# Nanobody design against a bacterial GIY-YIG nuclease family protein

Target sequence: MKWTVYILECSDTSLYTGITIDLERRLEEHRAGRGAKYTKHRSPLQVRYTEHRRTKSAALTREAAIKSLARSEKLALIAAQPATWLSKPPERLLTKPLHRRTIIA

Starting nanobody (both chains numbered sequentially): QVQLVESGGGLVQPGGSLRLSCAASGSDTDFFLMGWYRQAPGEQRESVASMFDVGAANYADSVKGRFTISRDNAKNTVALQMNSLKPEDTAVYYCHASSVAAGGRVDYWGQGTQVTVSS

Co-folded model of the target and the binder:
């Protein structure tokens, strides 16, 4: 079972950190207003960061580490992502049909 | 308990190079972030470079292209290669590391190593 630790950029440019075993399903929940109170009124949402952990415990620890970062540190983490992000940009993945039509890409 | 020990500071002429090293000792945890800060007399301590455990690095604008951070996660060490040094790089350089404990983020600081760039 693979756990994804992710950062979303919200419409107000704020950053939301979470974990999930199914990122696409979780993003659908967020965009429909059923994901988290924080993201409910902050669409559209863009995935800015992902990483994986093998266990829920490791994912929760990593989520806590990321949540402890100041905004500038979170932006540095996002910006310094390796070439892997450049070959598969999260925004393009999020703007595909999986994104509901009422939510702006 | 964690202790960070810096080495590699010293006096160097403008245009010269230095390599700072920092090793974490003691009972060890994963450090999600390690890096270097510096403080000149009368100034606030500022971030110079940092590197996440996943290899992502960030640099202050004033050192980009001249300084390179690296780390060895297995040994809990971080290094800063400083090239093309300028007098304005003169400062005490502090090793920094962050981990997560039950109560949240814990930050650790070294005692500092002096870097002096002067003719």
């Amino acid at each position: 079972m693979k756990w994804t630790v992710y950062i979303l950029e919200c419409s107000d440019t704020s950053l939301y950190t979470g974990i999930t075993i199914d990122l696409e399903r979780r993003l659908e929940e967020h965009r429909a207003g059923r994901g988290a109170k924080y993201t409910k009124h902050r669409s559209p949402l863009q995935v800015r960061y992902t990483e994986h952990r093998r266990t829920k415990s490791a994912a929760l620890t990593r989520e806590a580490a990321i949540k402890s970062l100041a905004r500038s540190e979170k932006l540095a983490l996002i910006a310094a992502q390796p070439a892997t992000w450049l070959s598969k940009p999260p925004e393009r993945l999020l703007t595909k049909p999986l994104h509901r039509r009422t939510i702006i890409a | 308990q964690v202790q960070l020990v810096e080495s590699g500071g010293g006096l160097v002429q403008p245009g010269g190079s230095l390599r700072l090293s920092c090793a974490a000792s003691g009972s060890d945890t994963d450090f999600f972030l390690m890096g270097w800060y510096r403080q000149a007399p009368g100034e606030q301590r500022e971030s110079v470079a940092s590197m996440f455990d996943v290899g992502a690095a960030n640099y202050a604008d004033s050192v980009k292209g001249r300084f390179t951070i690296s780390r060895d996660n297995a040994k809990n060490t971080v290094a800063l290669q400083m090239n093309s040094l300028k007098p304005e790089d003169t400062a005490v350089y502090y090793c920094h590391a962050s981990s997560v404990a039950a109560g949240g983020r814990v930050d650790y600081w070294g005692q500092g190593t002096q870097v002096t760039v002067s003719s």

All structures and mutation effects described here are computed predictions, with no experimental measurement behind them.

## 1. Asp53Thr + Ala57Ser

Asp53Thr + Ala57Ser, both in the binder's CDR2, is predicted to be strongly deleterious. In the starting nanobody, Asp53 forms a salt bridge with target Arg62, while Ala57 has no consistent contact. The mutant cannot be placed reliably on the target. Losing the charge pair is the likelier cause, although this design does not separate the two mutations.

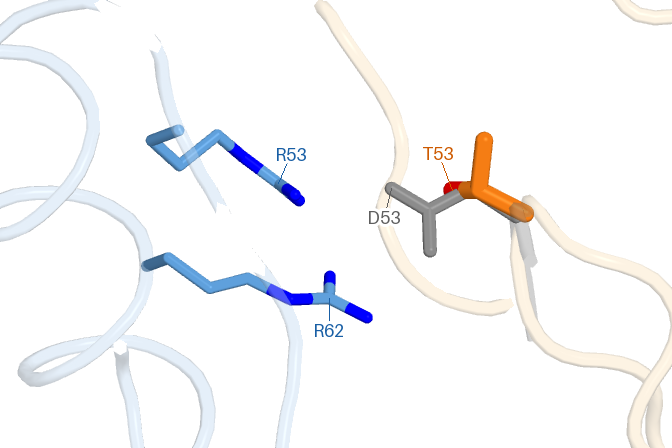
Asp53Thr overlaid on the earlier pose near target Arg53 and Arg62, with the old side chain gray, the new one orange and target residues blue. Only one of the repeated predictions is pictured each time, with dashes for its possible hydrogen bonds; a bond that most other predictions lack is treated as absent in the text.

## 2. Asn58Asp

The prediction for Asn58Asp in CDR2 is neutral. Asn58 only grazes target Ala76, and the similarly sized aspartate grazes target Ser72 and Ala76. Contacts this light probably leave the added charge little to contribute. The starting nanobody remains the working design.

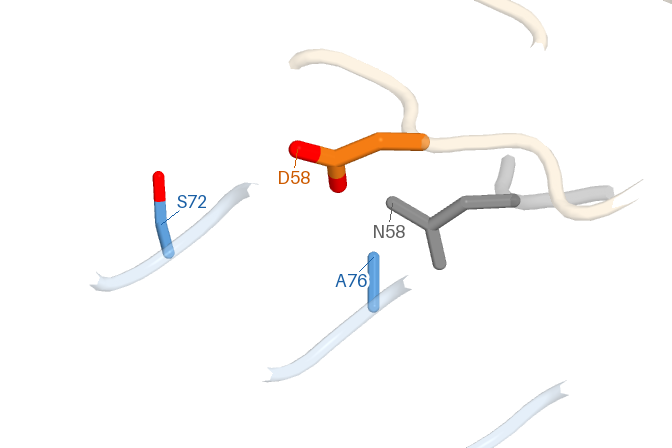
Asn58Asp with target Ser72 and Ala76.

## 3. Arg105Asn

In CDR3, Arg105Asn is predicted to be severely deleterious. Arg105 lies against target Ser68 and hydrogen bonds to its backbone, whereas the mutant has no dependable binding pose. Asparagine can also donate hydrogen bonds, but it is probably too short to make this one.

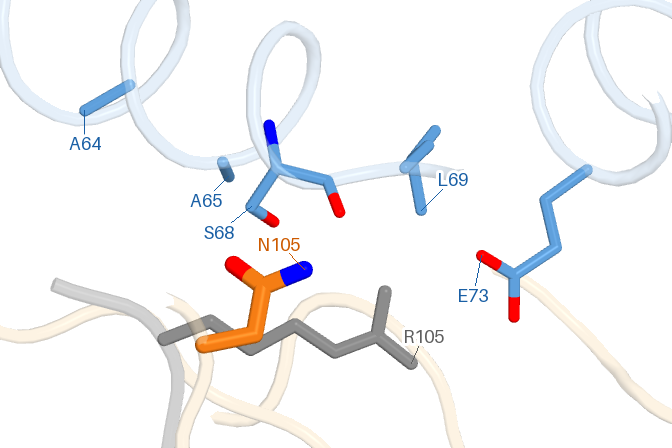
Arg105Asn overlaid on the earlier pose, with target Ala64, Ala65, Ser68, Leu69 and Glu73.

## 4. Ser98Ala

Ser98Ala is predicted to be beneficial and enters the working design. The mutation removes a hydroxyl from CDR3. Neither serine nor alanine touches the target consistently, so the contacts do not explain the gain.

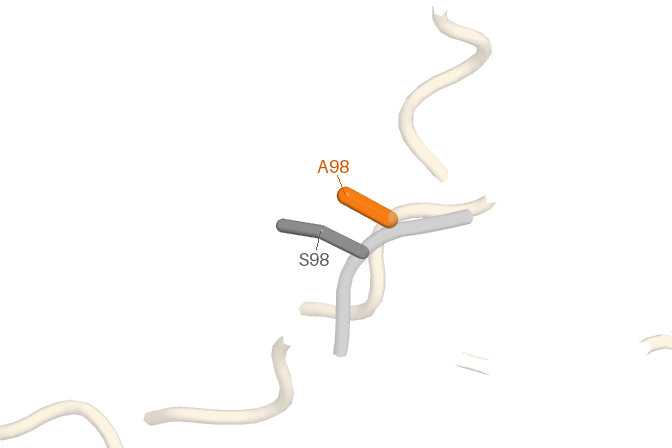
Ser98Ala, with no target residue near enough to draw.

## 5. Val54Thr

A beneficial effect is predicted for Val54Thr in CDR2, and it is carried forward. Valine brushes target Tyr49, Glu51, Arg62 and Leu77. Threonine, with a hydroxyl in place of one methyl, keeps these faint contacts except that with Glu51. Elsewhere, binder Asn58 settles against target Ala76 and binder Phe52 leaves target Glu73, so the gain may reflect a small shift of the loop.

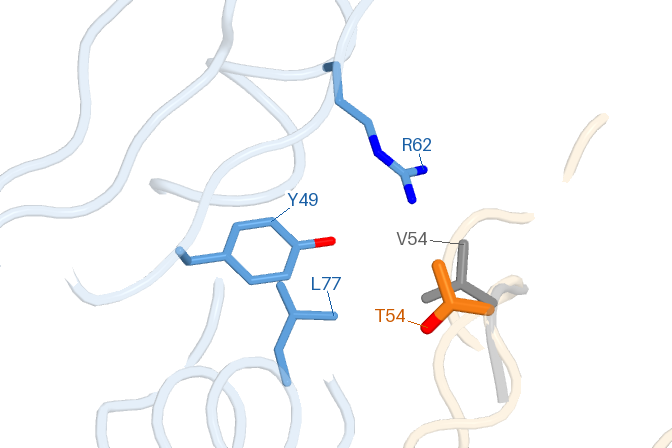
Val54Thr, with the old binder overlaid on the new pose near target Tyr49, Arg62 and Leu77.

## 6. Leu33Tyr

Leu33Tyr in CDR1 is predicted to be deleterious. Leucine only skims target Leu69 and Glu73, while tyrosine presses against both and hydrogen bonds to Glu73. However, binder Asn58 loses its contact with target Ala76. The larger ring may gain its contacts at the expense of the fit nearby, and Leu33 stays.

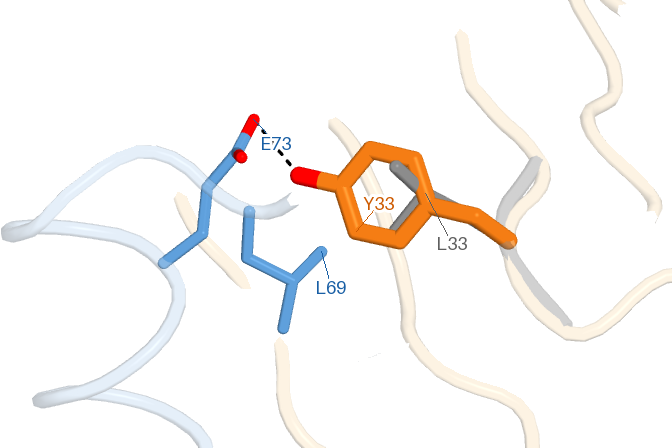
Leu33Tyr with target Leu69 and Glu73.

## 7. Ser50Tyr + Asp53Ser

Together, the CDR2 mutations Ser50Tyr + Asp53Ser are predicted to be strongly deleterious. In the working design, Ser50 hydrogen bonds to target Glu73 and Asp53 pairs with target Arg62. No reliable pose emerges for the mutant. Tyrosine may crowd the first site, and serine cannot supply the charge for the second, so either or both could be responsible.

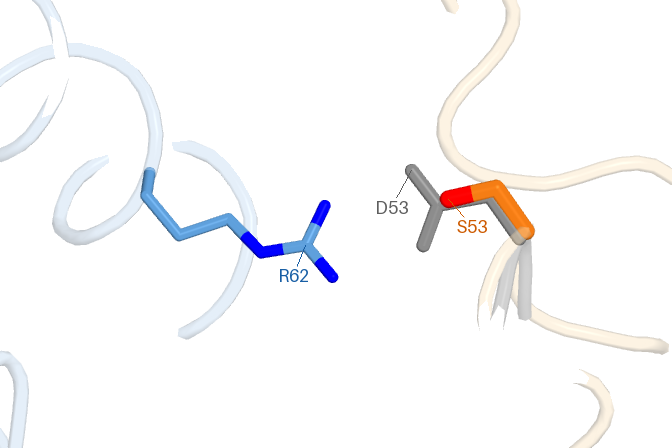
Asp53Ser overlaid on the earlier pose beside target Arg62.

## 8. Arg105His

Arg105His is predicted to have a large deleterious effect. Here arginine rests on target Ser68 and hydrogen bonds to both its backbone and its side chain. With histidine, the binder's placement becomes uncertain. As with asparagine, a shorter polar residue seems unable to replace arginine's reach and charged guanidinium group.

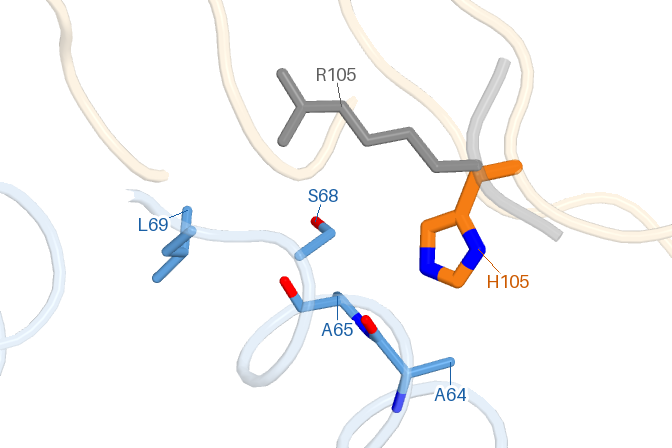
Arg105His overlaid on the earlier pose, with target Ala64, Ala65, Ser68 and Leu69.

## 9. Phe52Leu

Phe52Leu in CDR2 joins the working design, as it is predicted to be beneficial. Leucine keeps the hydrophobic contacts that phenylalanine makes with target Leu69 and Leu77. Binder Phe32, Thr54 and Ala56 now sit against target Leu69, Leu77 and Ala76, respectively, while binder Asn58 leaves Ala76. The smaller side chain plausibly lets its neighbors approach the target.

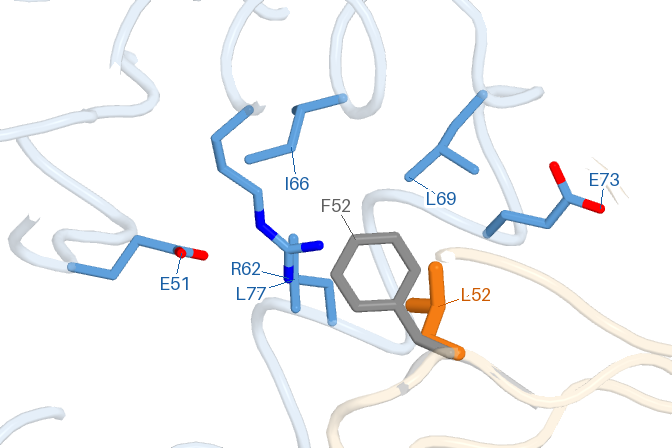
Phe52Leu among target Glu51, Arg62, Ile66, Leu69, Glu73 and Leu77.

## 10. Ser50Gln + Leu52Ile

Ser50Gln + Leu52Ile is predicted to be neutral and is not kept. At binder position 50, both serine and glutamine touch target Glu73 only lightly in this comparison. Isoleucine retains target Leu77 but loses Leu69, while binder Leu33 gains contact with Leu69 and binder Asn58 with Glu73. These changes may offset one another.

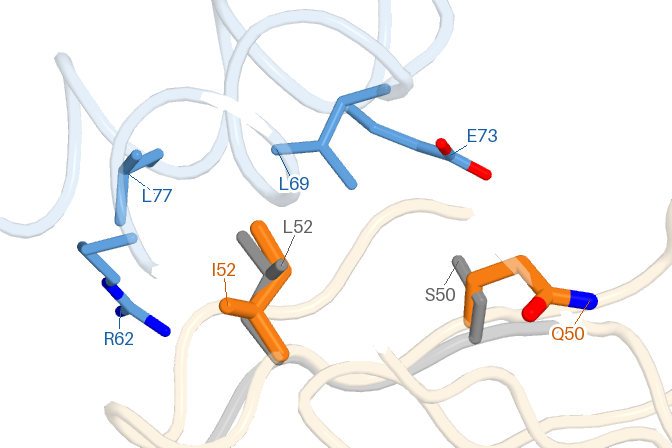
Ser50Gln + Leu52Ile with target Arg62, Leu69, Glu73 and Leu77.

## 11. Asp53Val

For Asp53Val, the predicted effect is severely deleterious. Nonpolar valine cannot form the salt bridge with target Arg62, and the model finds no trustworthy pose. This single mutation isolates binder position 53, and suggests that losing the aspartate could also account for designs 1 and 7.

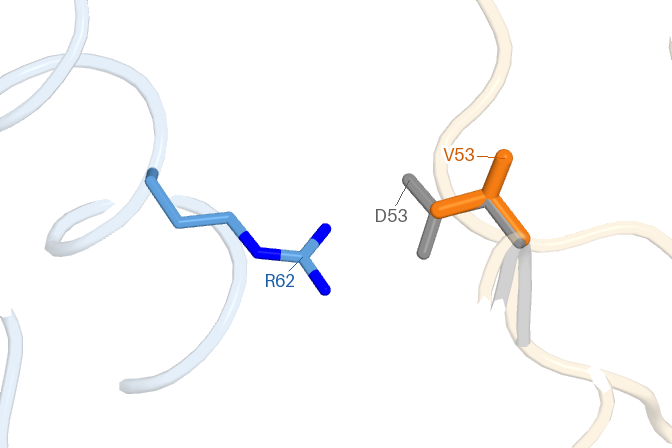
Asp53Val overlaid on the earlier pose beside target Arg62.

## 12. Thr54Val

The reversion Thr54Val is predicted to be neutral, so threonine stays. Both side chains lie against target Leu77. The advantage of threonine in design 5 is no longer apparent with binder Leu52 present, which suggests that it depends on the surrounding loop.

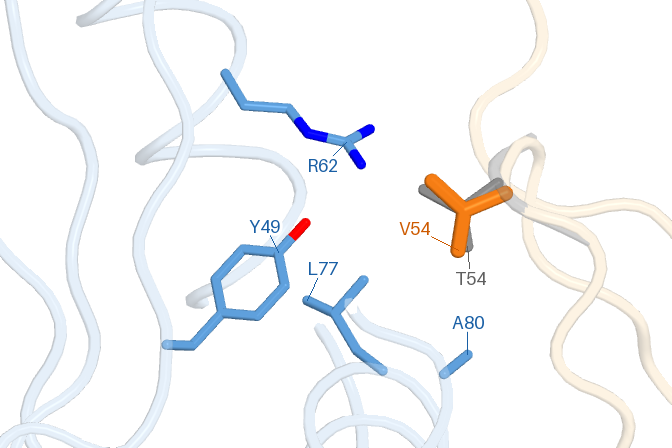
Thr54Val with target Tyr49, Arg62, Leu77 and Ala80.

## 13. Asn58Asp + Ala101Ile

Asn58Asp + Ala101Ile is predicted to be beneficial, and both mutations are retained. Aspartate preserves asparagine's contact and hydrogen bond with target Ser72. It also meets target Glu73, bringing two negative charges close, which is normally unfavorable. Position 101 in CDR3 has no stable contact before or after. Asn58Asp alone is neutral in design 2, but on a different background, so neither mutation can take the credit, and the contacts offer no clear explanation.

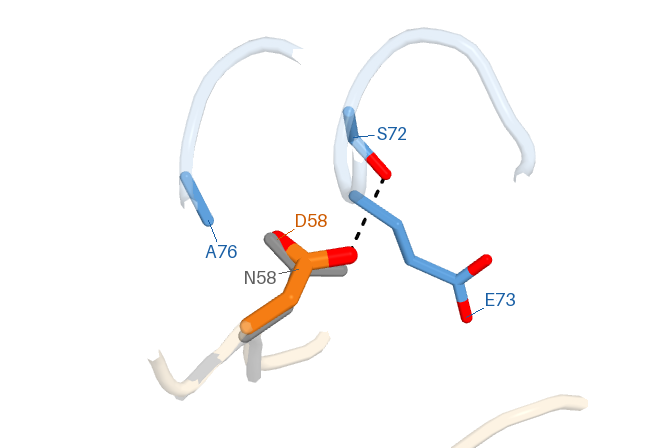
Asn58Asp with target Ser72, Glu73 and Ala76.

## 14. Val100Trp

A deleterious effect is predicted for Val100Trp in CDR3. Tryptophan covers the same target residues as valine: Thr61, Ala64 and Ala65. Meanwhile, binder Leu52 loses its packing against target Leu77, as does binder Arg105 against target Ser68. The bulky indole may prop the binder away from this helical surface, and valine is retained.

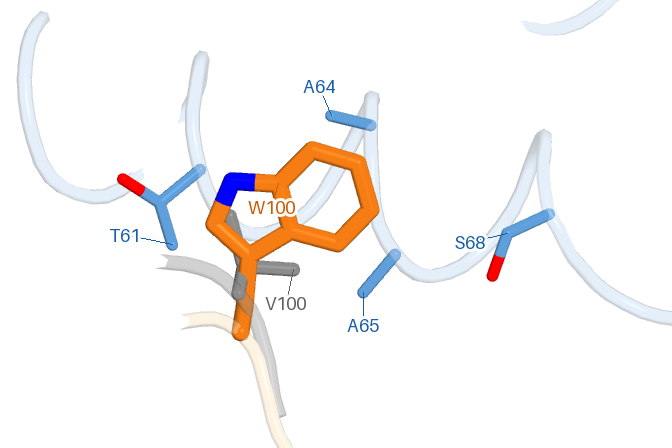
Val100Trp with target Thr61, Ala64, Ala65 and Ser68.

## 15. Leu52Phe

Leu52Phe, which restores the starting residue, is predicted to be deleterious. The ring adds target Glu73 to the contacts with Leu69 and Leu77, but binder Phe32 loses Leu69. Binder Ala56 shifts from target Ala76 to Leu77, and binder Asp58 picks up Ala76. This partly undoes the changes of design 9, supporting the idea that leucine lets its neighbors fit better.

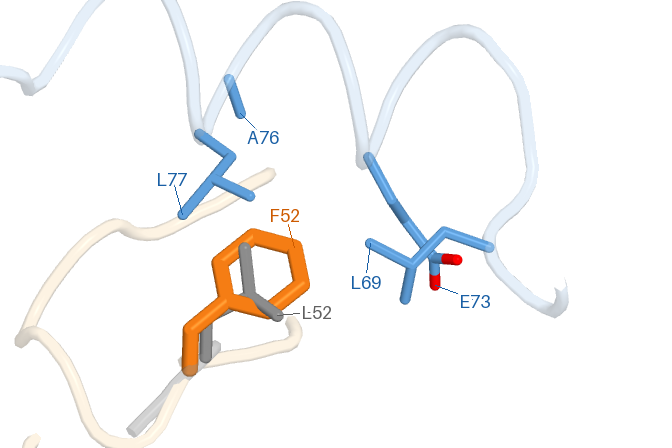
Leu52Phe with target Leu69, Glu73, Ala76 and Leu77.

## 16. Ala57Val

Ala57Val in CDR2 is predicted to be neutral and is not adopted. Either side chain only just reaches target Ala76, so the extra methyl groups appear to find little to cover. Binder Leu52 loses its contact with target Leu77, at no evident net cost.

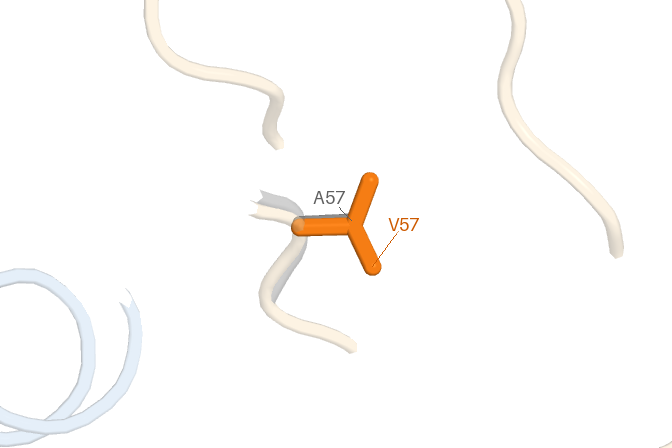
Ala57Val, with no target residue near enough to draw.

## The final design and what the predictions favor

The best overall is design 13, which carries Phe52Leu + Val54Thr + Asn58Asp + Ser98Ala + Ala101Ile. It is predicted to be far better than the starting nanobody, and its interface is modelled with confidence.

Final sequence: QVQLVESGGGLVQPGGSLRLSCAASGSDTDFFLMGWYRQAPGEQRESVASMLDTGAADYADSVKGRFTISRDNAKNTVALQMNSLKPEDTAVYYCHAASVIAGGRVDYWGQGTQVTVSS

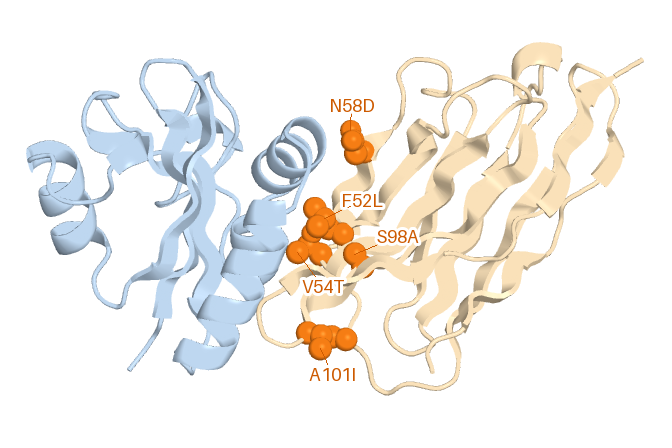
The final complex, with the target pale blue, the binder pale orange and the side chains that differ from the start as orange spheres.

On this mostly helical site, the predictions favor two polar anchors: binder Asp53 paired with target Arg62, and binder Arg105 hydrogen bonded to target Ser68. Every design that replaces either loses a reliable pose. Position 53 appears to need a negative charge, and position 105 a long hydrogen bond donor, although glutamate and lysine are untested.

Around these anchors, the predictions favor closely fitted hydrophobic side chains. Binder Leu52 covers target Leu69 and Leu77, and binder Val100 covers target Thr61, Ala64 and Ala65. In CDR1, Phe32 meets target Ala65 and Leu69, while Leu33 meets target Leu69 and Glu73. In CDR2, Ala56 rests on target Ala76, and the small polar residues Ser50 and Asp58 hydrogen bond to target Glu73 and Ser72, respectively. Binder positions 54 and 57 tolerate the modest changes tried, and Ala98 and Ile101 are retained without a direct role in contact.

The changes to avoid, by these predictions, are the loss of either anchor and aromatic bulk at binder positions 33, 52 and 100. At each of those three, the ring keeps or adds contacts of its own while others are lost nearby, and the smaller aliphatic residue is favored.